# Nanobody mutations at the surface of a DUF2442 protein

The target is a bacterial DUF2442 domain-containing protein.

Target sequence: MKIAAVVPLEDHILFVEAEDGSTGVFDLTPYLAAEAFAPLQDHAEFLAVHNGGYFLEWPCGADLSADTIEANLKAVPPDIA

Starting nanobody, numbered sequentially along the chain: QVQLQESGGGLVQPGGSLRLSCAASGFTIKDYLFSWVRQAPGEGREWVSTIASKSGTTYYADSVKGRFTIARDNVKNTLYLLMDSLKSDDTAVYYCARYSGNYPNDWYWGQGTQVTVSS

This is the structural model for those sequences.
């Protein structure tokens, strides 16, 4: 999967759009226990996510592969009022 | 040159409605992901809503679900945020942002438009 866009949402949820147009949400919360990801508990750090195409990275040095994201991505129906 | 210009903010009573506009120039909006983000005085930025570039899938913060609608008008090259049932907690500067994914600037931001909900 190549990541076309990433949007930091509420809490530690990422909205992800792939280049093929598929979309979903990824919950980073389970990863925050790991030492590399602990700095993302700071909301300002979490918001600073960067799209590397085949990975996501943060200024603190945390990263996630696109393969890990794809394996755990949850499709969510459109939330239209 | 990529430009985003928000408008449509103002003073409104609780329960009222507003439509925010984000006029884009220098690019075609249908090809890009957009978000609305808001910031109240003394607070951090809060994500409000997103519309996906290809599928048009929309997503909303829990605090605005059922009250706000993100929409795009490809003919007018304009993004909208339709805001109904406004509350005092919705008082903030509202920004539209286009995703770019180009390091180091992942987003192009507008200048913001003030929304004030007060009786």

All structures and binding effects here are computed predictions, not measurements.

## CDR3 and the strand around target A5

Trial 1 makes the binder mutations T57Q and Y99L, and the predicted binding outlook is strongly negative. In the starting design, which is the first baseline, T57 in CDR2 rests on target P78, while Y99 in CDR3 lies against target A5 and V6. The variant cannot be placed reliably on the target, so neither mutation can be singled out.

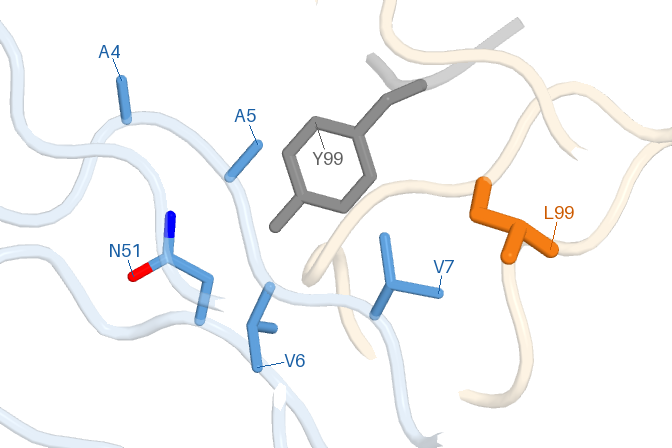
Y99L beside target A4, A5, V6, V7 and N51, with the old side chain gray, the new one orange and target residues blue. Only one of the repeated predictions is pictured each time, with dashes for its possible hydrogen bonds; the text counts only contacts that most of the models share.

Following A52V and Y99F in trial 2, the complex is predicted to be far less stable. Binder A52 sits against target F15, where a branched valine may not fit, and phenylalanine keeps the ring of Y99 but removes its hydroxyl. Either change could matter, and no dependable bound structure is available to separate them.

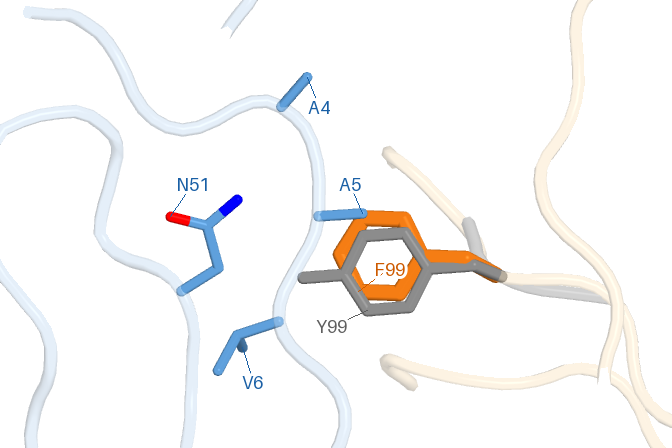
Y99F near target A4, A5, V6 and N51, with the variant laid onto the earlier design's pose.

Trial 3, Y99L with G101Q: modelled binding deteriorates sharply versus the baseline, and the binding geometry becomes uncertain. Binder G101 only grazes target H50 and N51, but glutamine adds bulk and restricts the backbone. Position 99 is the common suspect so far, although each of these trials also changes a second residue.

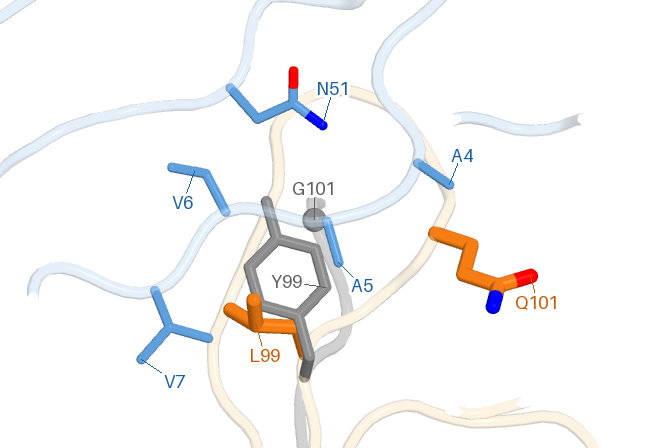
Y99L and G101Q with target A4, A5, V6, V7 and N51.

## CDR2 at target E17

Consider S53N with D106N, trial 4. Relative to the baseline, predicted affinity is greatly lowered. Binder S53 hydrogen-bonds to target E17 through both backbone and side chain, whereas D106 has no consistent partner in the starting design. The longer asparagine may disturb the fit at E17, though the variant gives no trustworthy pose to check.

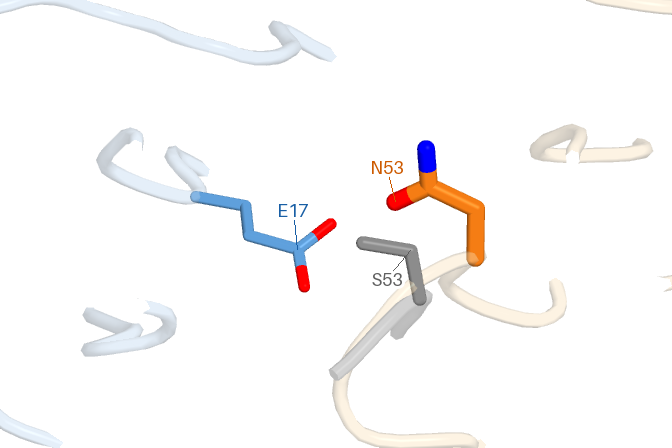
S53N beside target E17.

For L33I with S53D, trial 5, the computed outlook is very unfavorable. Binder L33 in CDR1 covers target A5, V7 and F15, a hydrophobic patch that isoleucine would meet with a different shape. Aspartate at 53 replaces a hydrogen-bond donor with a negative charge beside target E17. Repulsion is plausible, but the variant's placement is unresolved.

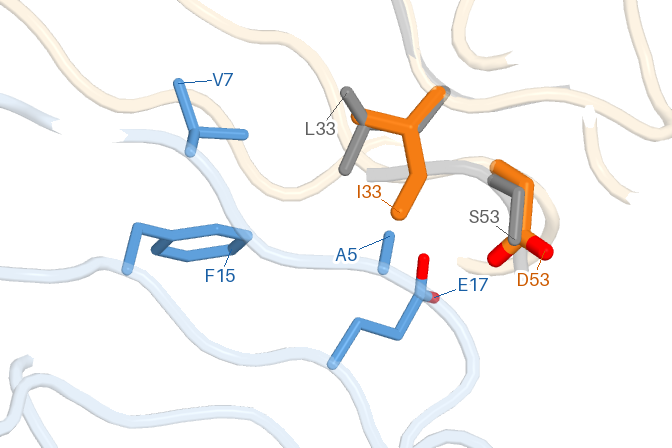
L33I and S53D with target A5, V7, F15 and E17, the variant overlaid on the earlier design's pose.

## Around target H50 and V7

With T58V and Y103S in trial 6, the modelled complex is much less stable. Binder T58 merely brushes target D79, while Y103 leans on target H50. Losing that aromatic contact is the more obvious explanation, but the paired mutations and the lack of a reliable pose leave it tentative.

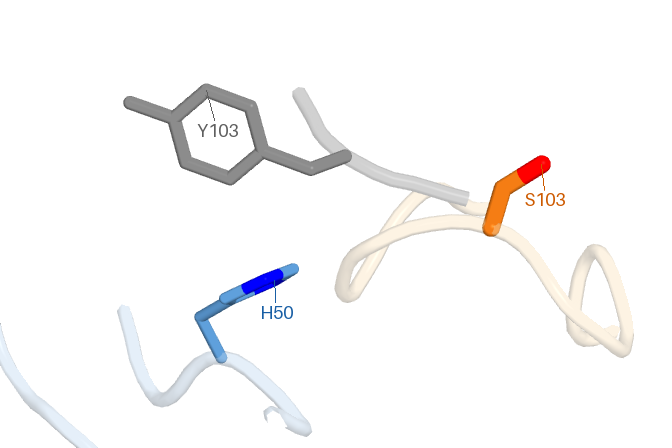
Y103S beside target H50, with the variant laid onto the earlier design's pose.

Trial 7, S35I: predicted binding improves over the baseline. The small serine in CDR1 hardly reaches target V7, whereas isoleucine packs against it. A larger nonpolar side chain probably suits this valine by extending the hydrophobic contact that binder L33 and W107 already make. S35I is carried forward.

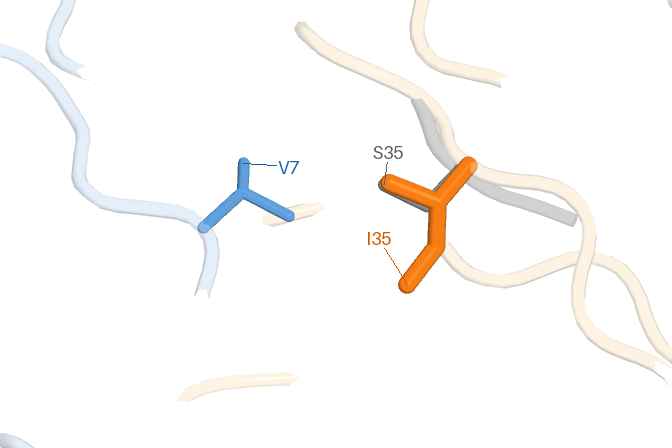
S35I beside target V7.

Trial 8 is Y103T. Relative to the new baseline, expected affinity is lowered. Threonine keeps only a marginal contact with target H50, where tyrosine offers a broad ring. This single mutation suggests that a short polar side chain cannot replace that surface, which also fits the Y103S result.

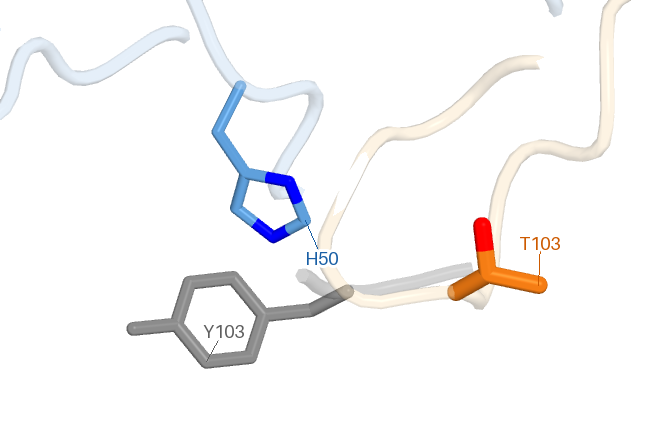
Y103T beside target H50.

## CDR2 from target G21 to V76

The predicted outlook for K54S, trial 9, is strongly negative. Binder K54 hydrogen-bonds through its backbone to target E17, bonds to the backbone of target E19, and lies along E19 and G21. Serine only skims E17 and G21, probably because it lacks lysine's reach. Binder Y59 also leaves target L9 and V25. New contacts with target D79, including a salt bridge from binder K65, apparently do not compensate.

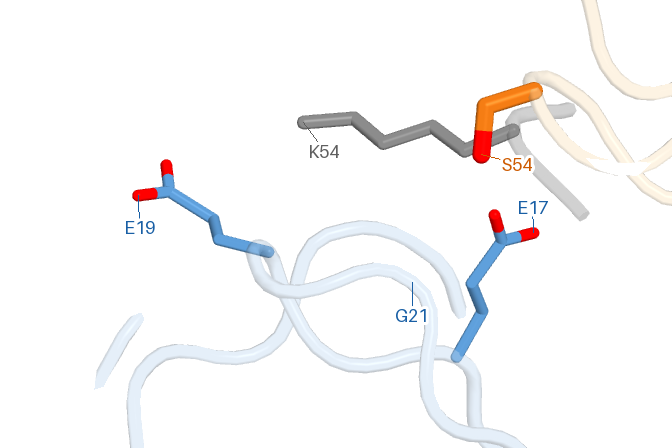
K54S with target E17, E19 and G21.

Following S55T and D106S in trial 10, the complex is computed to be far less stable. Binder residue 55 stays at the fringe of target E17 and G21. In this baseline D106 hydrogen-bonds to target H50, and serine bonds to the backbone of target V49 instead. Binder Y60 gains contact with target D79 while Y59 again loses target L9 and V25, hinting at an unfavorable shift of CDR2 that cannot be assigned to either mutation.

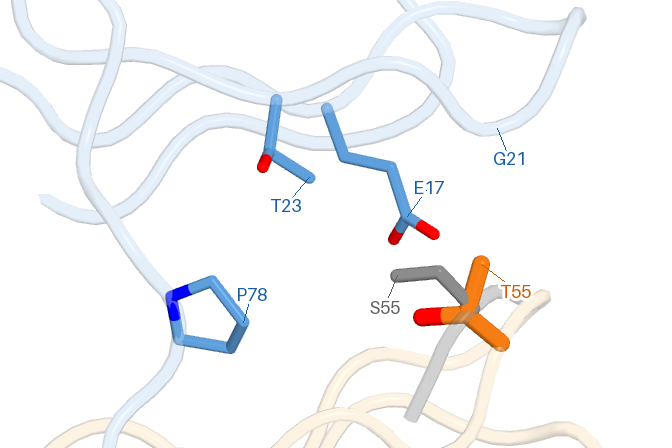
S55T with target E17, G21, T23 and P78.

Trial 11, Y59V: modelled binding improves over the baseline. Tyrosine touches target L9, F15, V25 and V76, and valine retains F15 and V76. Meanwhile the binder framework engages target E10, through W47 packing and a hydrogen bond from the D62 backbone. The smaller hydrophobic residue may let the framework settle closer. Y59V joins S35I in the baseline.

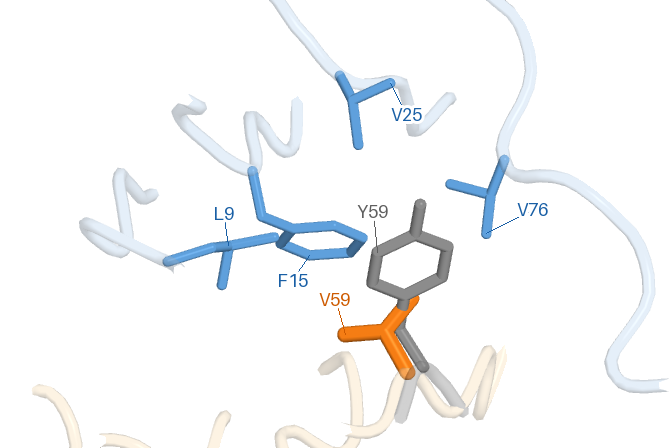
Y59V among target L9, F15, V25 and V76.

## Target A48 to N51 and the neighboring strands

Consider Y99K with P104A, trial 12. Predicted affinity is raised relative to the baseline. Y99, here touching target A5 and hydrogen-bonding to target N51, becomes a lysine that scarcely meets target V6. P104 only grazes target H50, but alanine rests on target A48 and pairs backbone to backbone with target V49. Binder N102 gains hydrogen bonds to target N51, and T57 meets target T23, although I35 loses its packing on target V7.

Unlike proline, alanine has a backbone NH and more freedom to turn, which may help CDR3 align with this stretch of the target. Neither mutation is tested alone, and both are carried forward.

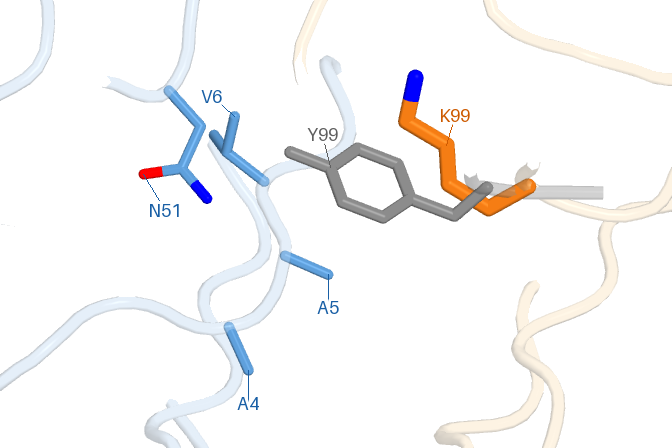
Y99K near target A4, A5, V6 and N51.

Trial 13 combines S53K and W107I, with a strongly negative predicted outlook. Lysine keeps the backbone hydrogen bond to target E17 but loses the one from serine's hydroxyl, and forms no salt bridge despite its charge. Isoleucine gives up tryptophan's hold on target V7. Binder N102 also detaches from target N51. Gains elsewhere, including I35 returning to target V7, seem insufficient to offset these losses.

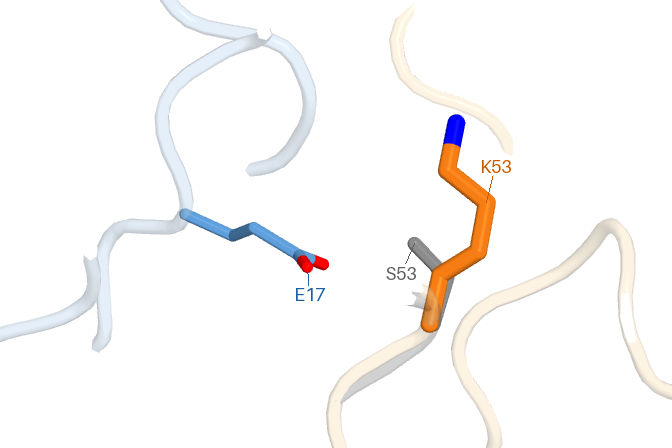
S53K beside target E17.

After K30R and A104R in trial 14, the modelled complex is much less stable. Binder position 30 makes no lasting target contact with either residue. Arginine at 104 loses alanine's contacts with target A48 and V49, and binder N102 keeps only a reduced link to target N51. The contacts point to a need for a small residue at 104, though an effect of K30R is not excluded.

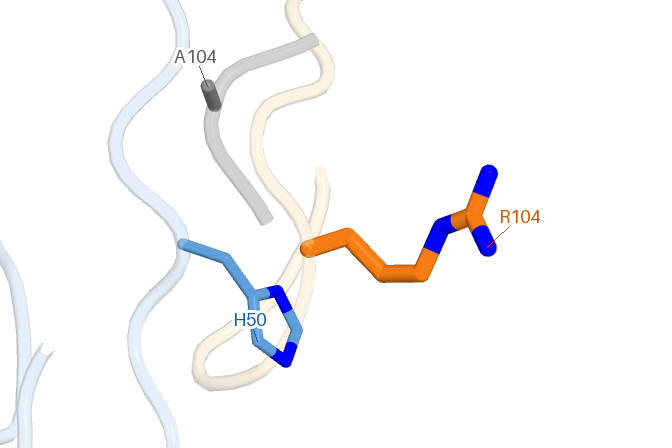
A104R near target H50, with the old binder laid onto the new pose.

## CDR2 over target F15 and E17

Trial 15, V59Y with N102Q: predicted binding deteriorates greatly versus the baseline. Tyrosine adds target V25 to the L9, F15 and V76 contacts that valine now makes, and glutamine preserves asparagine's interactions with target N51. Binder T57 loses a hydrogen bond to target T23, but the contacts do not explain so large a drop. Its direction agrees with the preference for valine in trial 11.

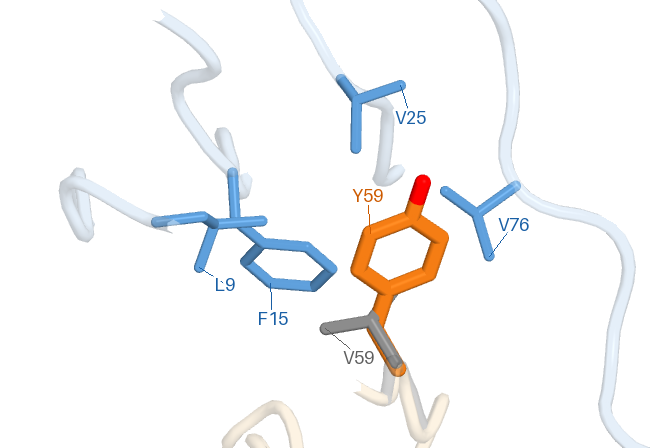
V59Y among target L9, F15, V25 and V76.

Take T50W, trial 16. Computed affinity falls far below the baseline. Binder T50 sits directly against target F15, and the tryptophan variant finds no convincing bound arrangement. The bulky indole probably cannot fit in a space that suits threonine.

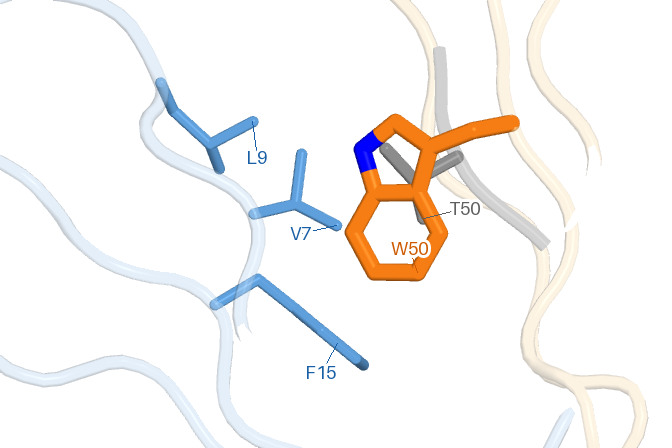
T50W with target V7, L9 and F15.

For S53I, trial 17, the predicted binding outlook is very poor. Isoleucine touches target E17 and keeps the backbone hydrogen bond, but has no hydroxyl to offer the carboxylate. Binder S55 picks up hydrogen bonds to E17, while L33 loses target F15 and W107 loses target V7. Serine's small size and hydroxyl together seem important, consistent with the asparagine, aspartate and lysine variants.

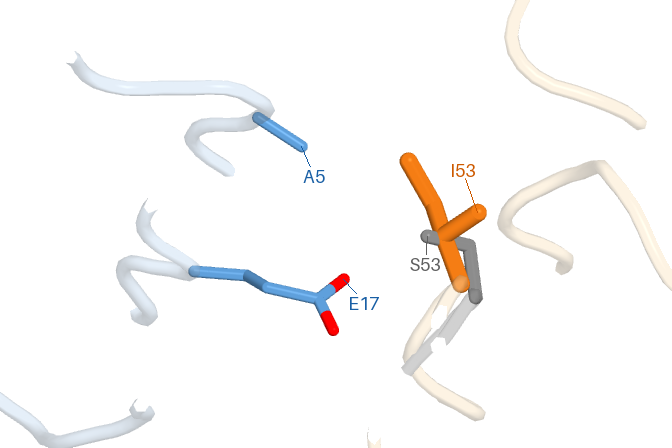
S53I with target A5 and E17.

## The interface as a whole

The best design comes from trial 12 and carries S35I, Y59V, Y99K and P104A. It is predicted to bind far better than the start, with a confidently modelled interface.

Final sequence: QVQLQESGGGLVQPGGSLRLSCAASGFTIKDYLFIWVRQAPGEGREWVSTIASKSGTTVYADSVKGRFTIARDNVKNTLYLLMDSLKSDDTAVYYCARKSGNYANDWYWGQGTQVTVSS

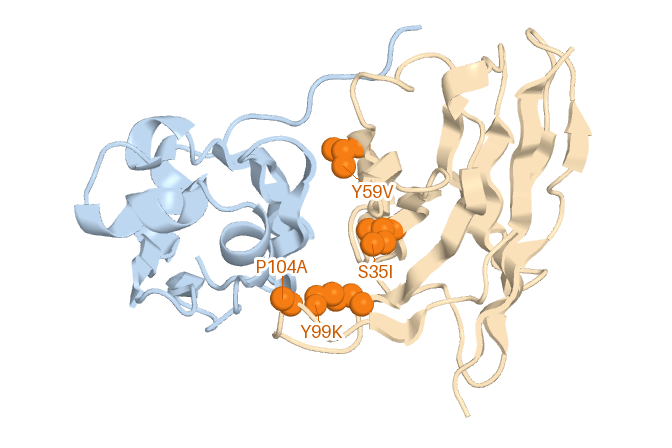
The whole final complex, with the target pale blue, the binder pale orange and side chains that differ from the start as orange spheres.

The predictions favor close-fitting, largely nonpolar cover over target V7, L9, F15 and V76. On the binder, that means L33, W47 and W107 alongside compact T50, A52, T57 and V59. Isoleucine is preferred to serine at 35, although its packing on target V7 does not persist in the final model.

For the polar contacts, they favor serine at binder 53 against target E17 and a long lysine at 54 reaching target E19. In CDR3, the preferred arrangement has N102 bonded to target N51, an aromatic Y103 on target H50, and a small A104 paired with the backbone of target V49, accompanied by K99.

They argue against bulky rings at binder 50 and 59, short replacements at 54 and 103, and larger side chains at 53. Paired mutations also cast doubt on either charge at 53 and on arginine at 104.